# Shaping a minibinder for a YhbY family protein

The target is a YhbY family RNA-binding protein from Verrucomicrobiota: MNDTNSHAPESGSPPRGAWLRRLKGRAQLLEPVLKVGKAGLSPELLAALDEALAQHELVKVRFEHFKERERRKQLAAEMAARTGSHLIQQVGHVAVLFRARPADPQPPGH

The starting design is a 74-residue minibinder: MSEEERREVKDRIGFLAMPISMFKTAISALKRLVEKYKRMGAEKQARILERMLRGARERLRAYREERERLRRML

Predicted starting complex, target first:
């Protein structure tokens, strides 16, 4: 069953391919800032991830346990859901999450 | 406003739909986690999650306010 059963979604569209490509390119330059250990997605880890997303918008996380790929996929999806972030890439033991901050600088002249 | 500027505003409104939807989901998930940890007697962890829940609500409000600001520009 799909999680995305939109009944009256707010208008808008997901990030386009070019923008997503830029994010993936920047992700290649990142070092993991958080590690997911044997305890999994503890409240302490979730809080640290939330803080990192608030500061950086684009955060790389490394799984130090969890040999099964399907389990790592589940954990990555849970991280995104619980922090309101978007899972943009997952390769091997690394997941990259993105969460835009709410405000952009105002353009000059308006 | 130029047509290019109007297009950019519309694009930004579209980008905001995703974080708004994701934070609605996150708020629901965090509520359930808070209740889970309270039932377990893990009060320290529950307080961490409650702080995250308050932050998620504040972020959702900020995203909605930004979307309204942009809509008024059109």

The site on the target includes helical residues around P43–D50 and A81–T83, the neighbouring G84–H86, and a proline-rich loop beginning at R99. The binder faces it with two helices.

All structures and binding changes here are computed by a model, with nothing measured. Each variant is compared with the baseline, the best design so far.

## 1. Y63E

Can glutamate replace tyrosine on binder helix 2? With Y63E, predicted binding is much weaker. Y63 hydrogen-bonds to the backbone of target A100 and rests against R101 and P102, whereas the variant cannot be placed reliably. A charged side chain probably substitutes poorly for that ring, and Y63 stays.

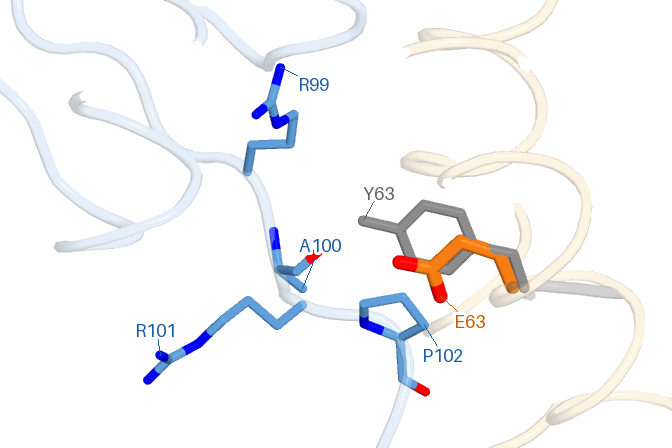
Y63E laid onto the earlier pose near target R99–P102, with the old side chain gray, the new one orange and the target's residues blue. Only one of the repeated predictions is pictured each time, with dashes for its possible hydrogen bonds; the text goes by what most predictions agree on, which may be fewer bonds.

## 2. I20V + I48W

What if one isoleucine shrinks and another grows? I20V + I48W is predicted to bind worse and is dropped. Neither isoleucine has a steady target partner, nor does V20 on helix 1. On helix 2, W48 reaches target E44, and other contacts appear elsewhere, so the contacts do not explain the decline.

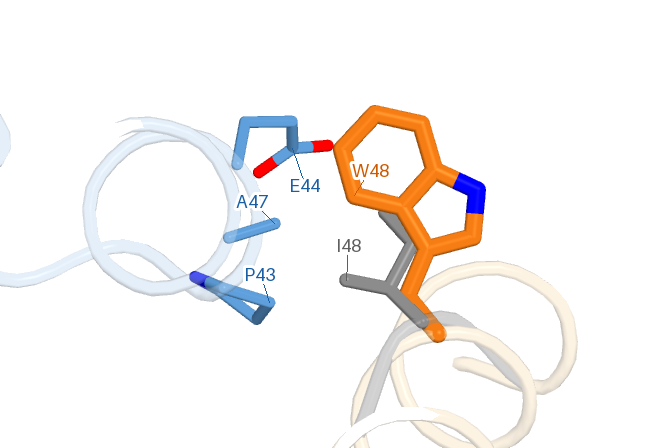
I48W beside target P43, E44 and A47.

## 3. D11E

Does one extra methylene on helix 1 matter? D11E makes predicted binding much stronger and becomes the baseline. Neither acid steadily touches the target, but the binder shifts: its M22 gains target S85 and H86, while its R59 loses a salt bridge to target D50, among other losses. The benefit seems indirect.

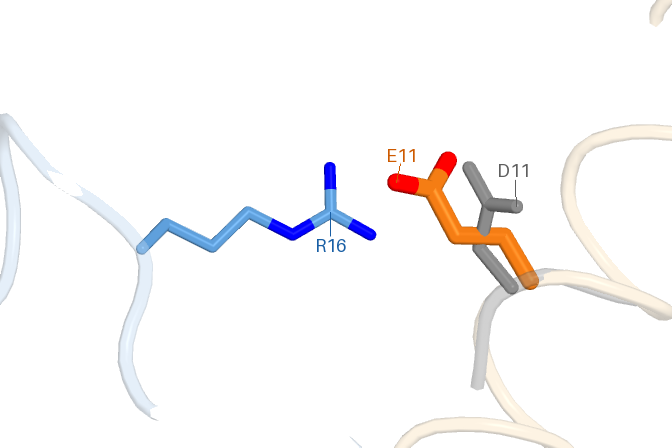
D11E near target R16, with the old binder laid onto the new pose.

## 4. I48Y

How does tyrosine fare at position 48? I48Y is predicted to weaken binding greatly. In this baseline, I48 lies against target P43 and E44; tyrosine holds no lasting contact, and the binder sits differently. The spot may suit a compact aliphatic group better than a ring, and isoleucine remains.

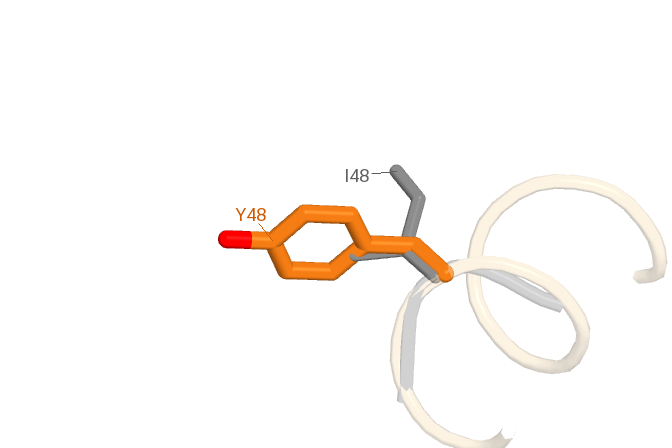
I48Y with the old binder laid onto the new pose and no target residue close enough to draw.

## 5. G14E + Y63W

What about an acid on helix 1 and a larger ring on helix 2? Predicted binding is improved by G14E + Y63W, and both are carried forward. Baseline Y63 touches only target P102, while W63 spans A100, R101 and P102. Binder R59 also regains its bridge to target D50. Position 14 has no steady partner either way, but its share cannot be separated out.

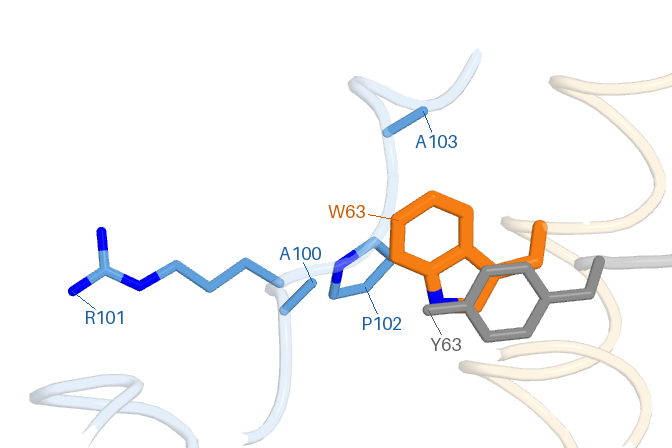
Y63W beside target A100–A103.

## 6. L30K + R59K

What does a new lysine on each helix do? L30K + R59K is predicted to bind far worse and is set aside. Position 30 grazes target R82 before and after. K59 keeps the bridge to target D50 and stays near positively charged R99, but loses arginine's packing against it. Charge alone may be insufficient here, although K30 or the shifted pose could also be responsible.

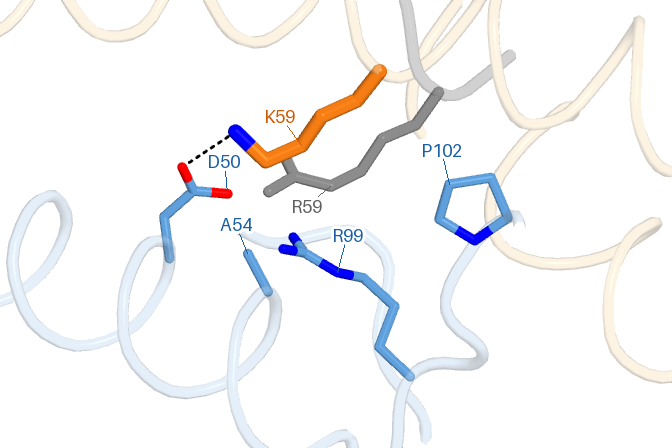
R59K among target D50, R99 and P102.

## 7. A17N + W63Y

What if tyrosine returns, with an asparagine on helix 1? A17N + W63Y reduces predicted binding, so the baseline stands. Position 17 makes no steady contact in either form. Y63 trades packing on target A100 for a hydrogen bond to its backbone, and binder Q45 loses target E44. Either substitution could carry the cost.

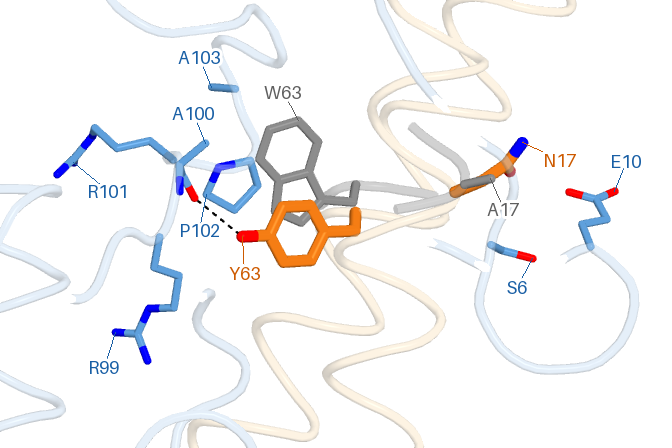
A17N + W63Y with target S6, E10 and R99–A103.

## 8. M18S + A26F

Can bulk move along helix 1? Predicted binding is much weaker with M18S + A26F, and neither is kept. M18 touches target P15, W19 and H86, whereas serine meets only target G12. F26 presses on target R82–G84, which alanine merely brushes. Lost hydrophobic packing and crowding are both plausible causes.

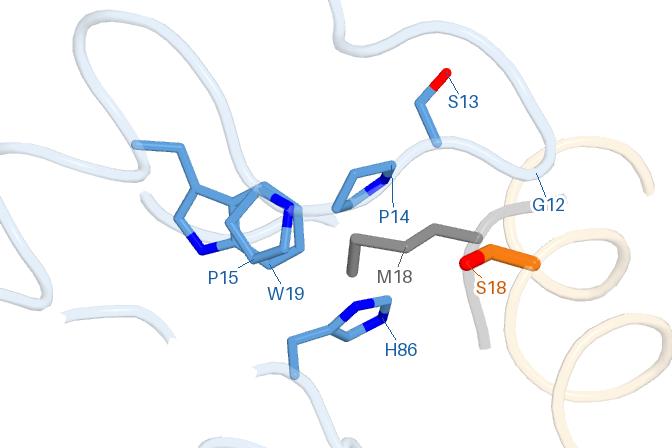
M18S near target G12, P15, W19 and H86.

## 9. Y37Q + R59K

How does lysine at 59 fare with another companion? Y37Q + R59K is predicted to weaken binding sharply and is discarded. In the baseline, Y37 on helix 1 rests on target P43, and R59 pairs with target D50. The variant has no dependable modelled placement. R59K now features in two large declines, though never alone.

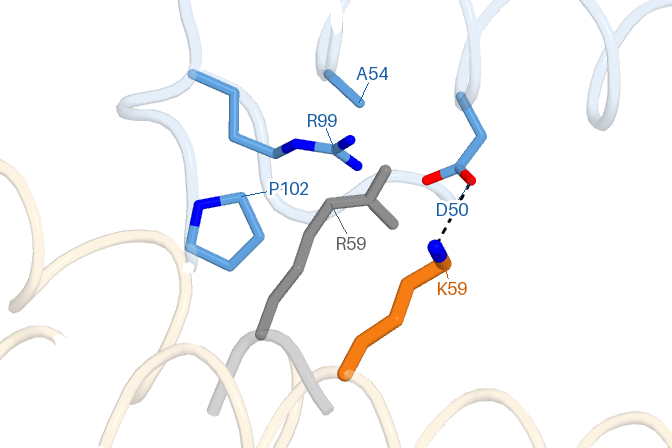
R59K with target D50, A54, R99 and P102.

## 10. M18T + Y37L

Will threonine and leucine serve on helix 1? M18T + Y37L is predicted to bind much worse, leaving the baseline in place. In a different pose, T18 touches target G84 and hydrogen-bonds to H86, but lacks methionine's contacts with target P15 and W19. L37 loses tyrosine's hold on target P43. The new hydrogen bond apparently cannot compensate.

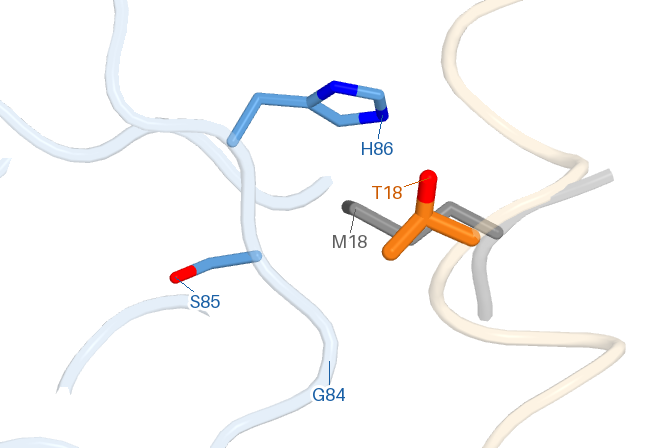
M18T near target G84–H86, with the old binder laid onto the new pose.

## 11. F23A

What happens when a contacting ring is removed from helix 1? F23A is predicted to strengthen binding and joins the baseline. Phenylalanine touches target G84 and R99, and alanine keeps neither contact. The binder shifts, and its R59 gains a hydrogen bond to the backbone of target T83 plus packing on P102. Less bulk may let the helices settle more favorably.

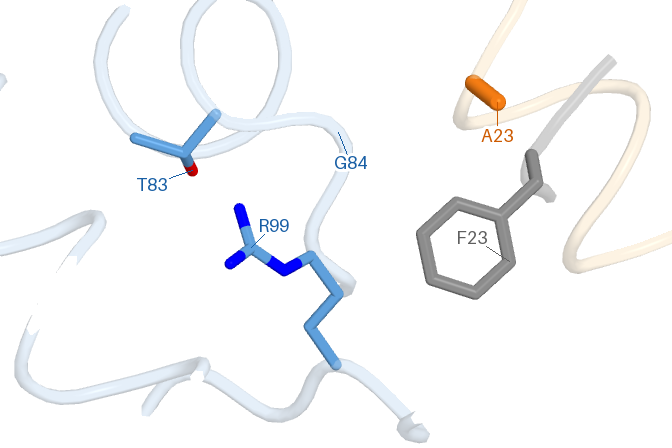
F23A beside target T83, G84 and R99.

## 12. T25M + E66M

Does a new methionine on each helix change things? Predicted binding is about unchanged with T25M + E66M, and neither is adopted. M25 only brushes target A81, where threonine packs, and M66 just reaches target A103, where glutamate has no steady contact. The new side chains seem to find little to hold.

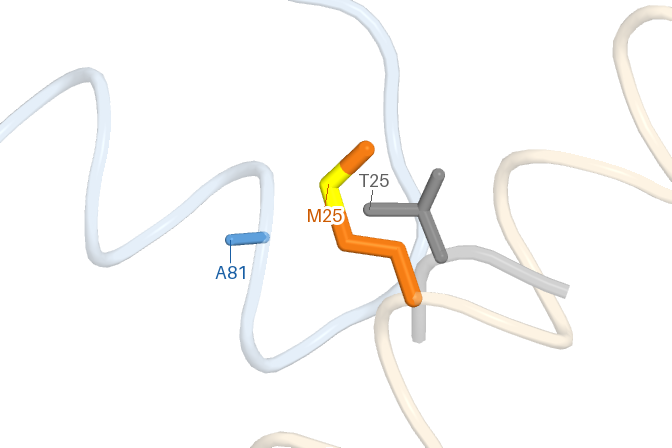
T25M beside target A81.

## 13. E11F + E14S

Are the two added glutamates on helix 1 needed? E11F + E14S is predicted to bind about as well, and the baseline stays. Position 11 still lacks a steady partner, and serine loses only a glancing contact with target G12. Neither charge appears essential in this setting.

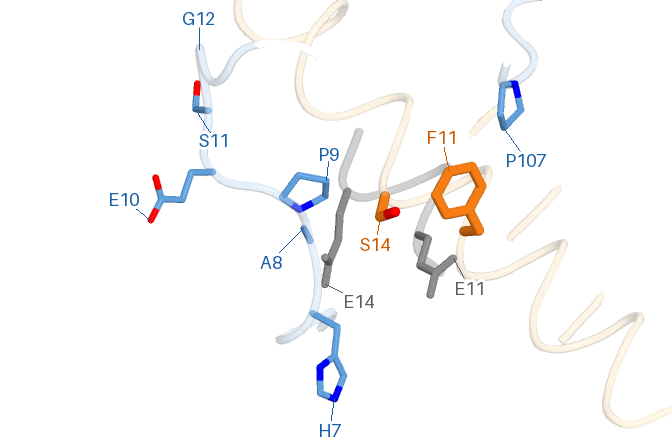
E11F + E14S near target H7–G12 and P107.

## 14. E14I + M18E

What if the acid moves one helical turn? E14I + M18E leaves predicted binding about level and is not retained. I14 has no steady partner, nor does M18 in this baseline. E18 forms a salt bridge with target R16 and a hydrogen bond with H86, suggesting that a polar group can serve here given suitable partners.

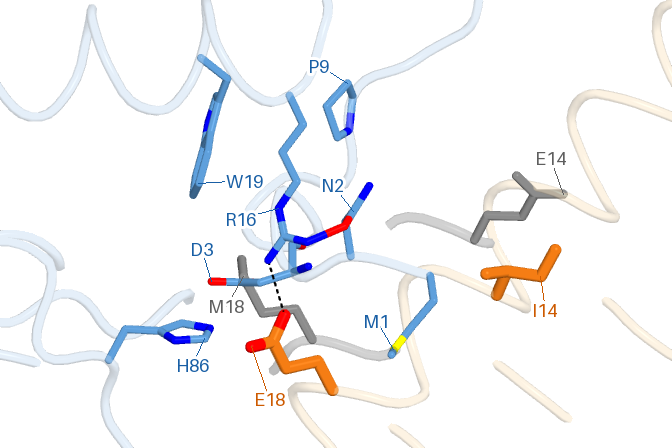
E14I + M18E with target residues including R16, W19 and H86.

## 15. E11Y + L33M

How do tyrosine and methionine fare, far apart on helix 1? With E11Y + L33M, predicted binding is essentially the same, so the baseline holds. Y11, like glutamate, finds no lasting partner. M33 keeps leucine's contact with target R82 and adds L46, while binder F15 loses target P14. These changes may offset each other.

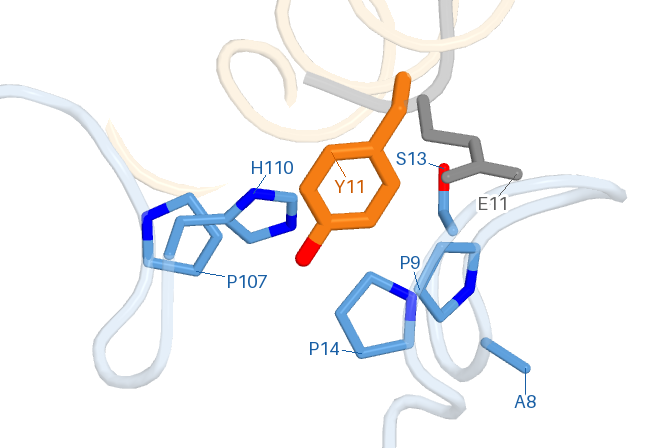
E11Y near target P9, P14, P107 and H110.

## 16. W63Y + E66W

What if helix 2 presents two aromatic side chains? Predicted binding is stronger with W63Y + E66W, the new baseline. Y63 gives up tryptophan's packing on target A100 and R101, but hydrogen-bonds to the A100 backbone and touches P102 and P105. Where E66 has no steady contact, W66 lies along target A103–P105 and hydrogen-bonds to the backbone of P102 and A103. Binder R12 gains a salt bridge to target D104. Rings often pack well against prolines, which may explain the pair's advantage.

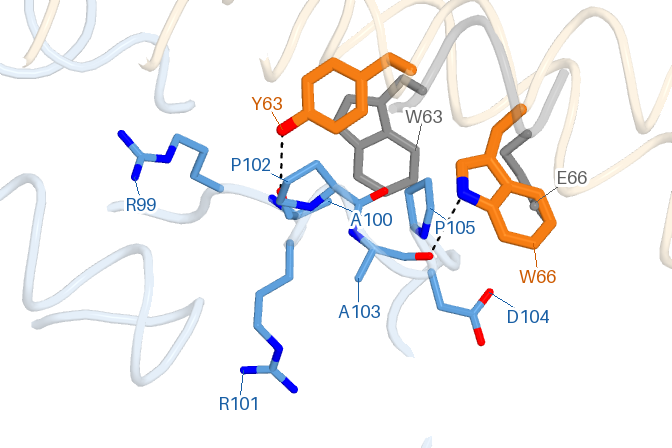
W63Y + E66W along target R99–P105.

## 17. A26S

Is there room for a hydroxyl at position 26? A26S leaves predicted binding about unchanged, and alanine stays. Both side chains skim target A81–G84, so serine seems small enough to fit without adding a useful interaction.

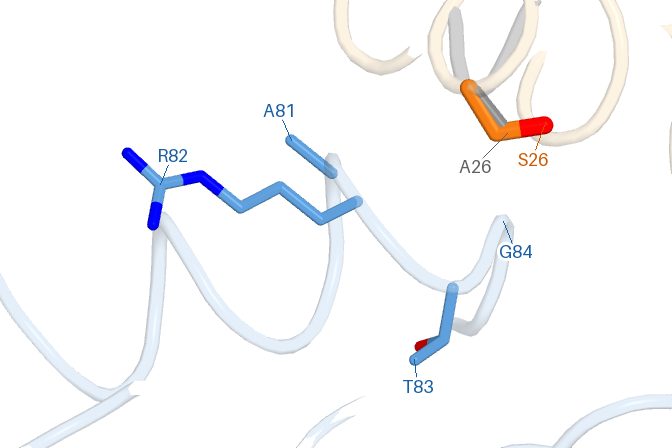
A26S beside target A81–G84.

## 18. R57K

Does arginine versus lysine matter at position 57 on helix 2? R57K is predicted to bind much as the baseline does and is not adopted. Neither residue steadily engages the target, which probably explains the tolerance.

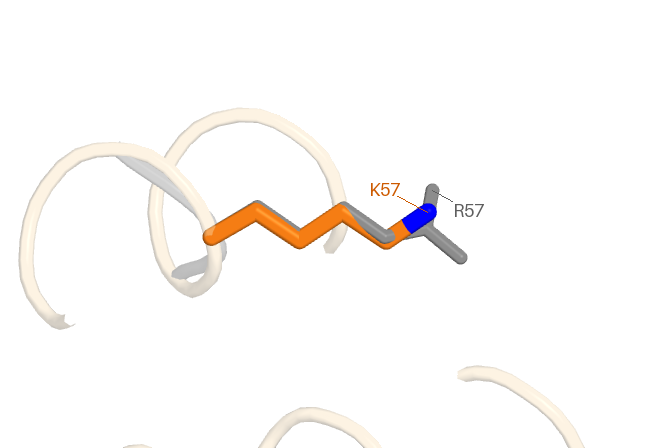
R57K, with no target residue close enough to draw.

## 19. M52I

Can a branched side chain replace methionine on helix 2? Predicted binding holds roughly steady with M52I, and M52 remains. Both residues lie against target L46, A47 and D50, although binder R12 loses its hydrogen bond to the backbone of target P105. This patch appears to accept either hydrophobic shape.

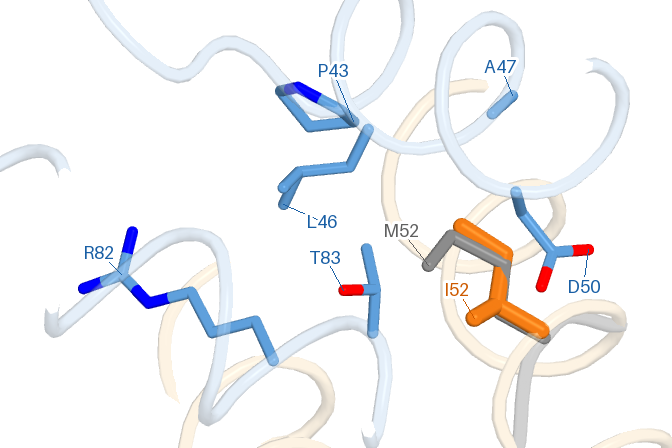
M52I with target residues including L46, A47 and D50.

## What the target wants

The best design carries D11E + G14E + F23A + E66W, with position 63 back at tyrosine, and is predicted to bind far better than the start: MSEEERREVKERIEFLAMPISMAKTAISALKRLVEKYKRMGAEKQARILERMLRGARERLRAYREWRERLRRML

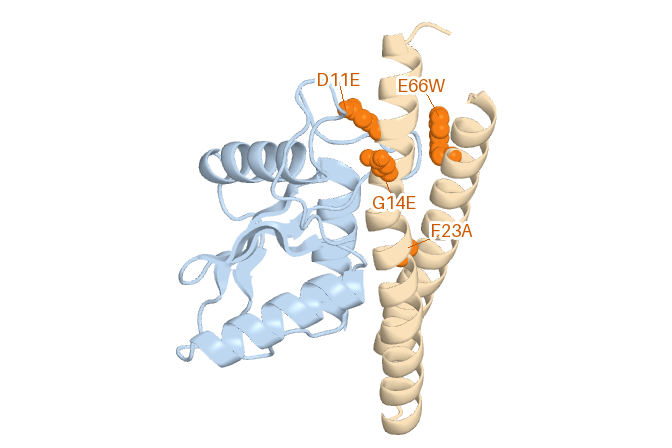
The final complex, with the target pale blue, the binder pale orange and side chains that differ from the start as orange spheres.

In this confidently modelled interface, the predictions favor aromatic side chains at binder positions 63 and 66, packing along the target's proline-rich loop and hydrogen-bonding to its backbone. Binder F15 adds another ring against that loop, and binder R12 pairs with target D104. Arginine appears preferable at 59, where it reaches target D50, T83, R99 and P102, though lysine is tested only alongside other substitutions.

On the target's P43–D50 helix, the predictions favor binder Y37, a compact aliphatic residue at 48, and methionine or isoleucine at 52. Binder M18 covers target W19 and H86, while binder M22, T25, A29 and L33 line target A81–S85. Small side chains suit binder positions 23 and 26, and positions 11, 14 and 57 allow some variety.

The predictions argue against aspartate at 11, glutamate at 63 and large rings at 23 or 48. Less certainly, because the evidence comes from pairs, they also disfavor serine or threonine at 18, phenylalanine at 26, lysine at 30 or 59, and removing the ring at 37.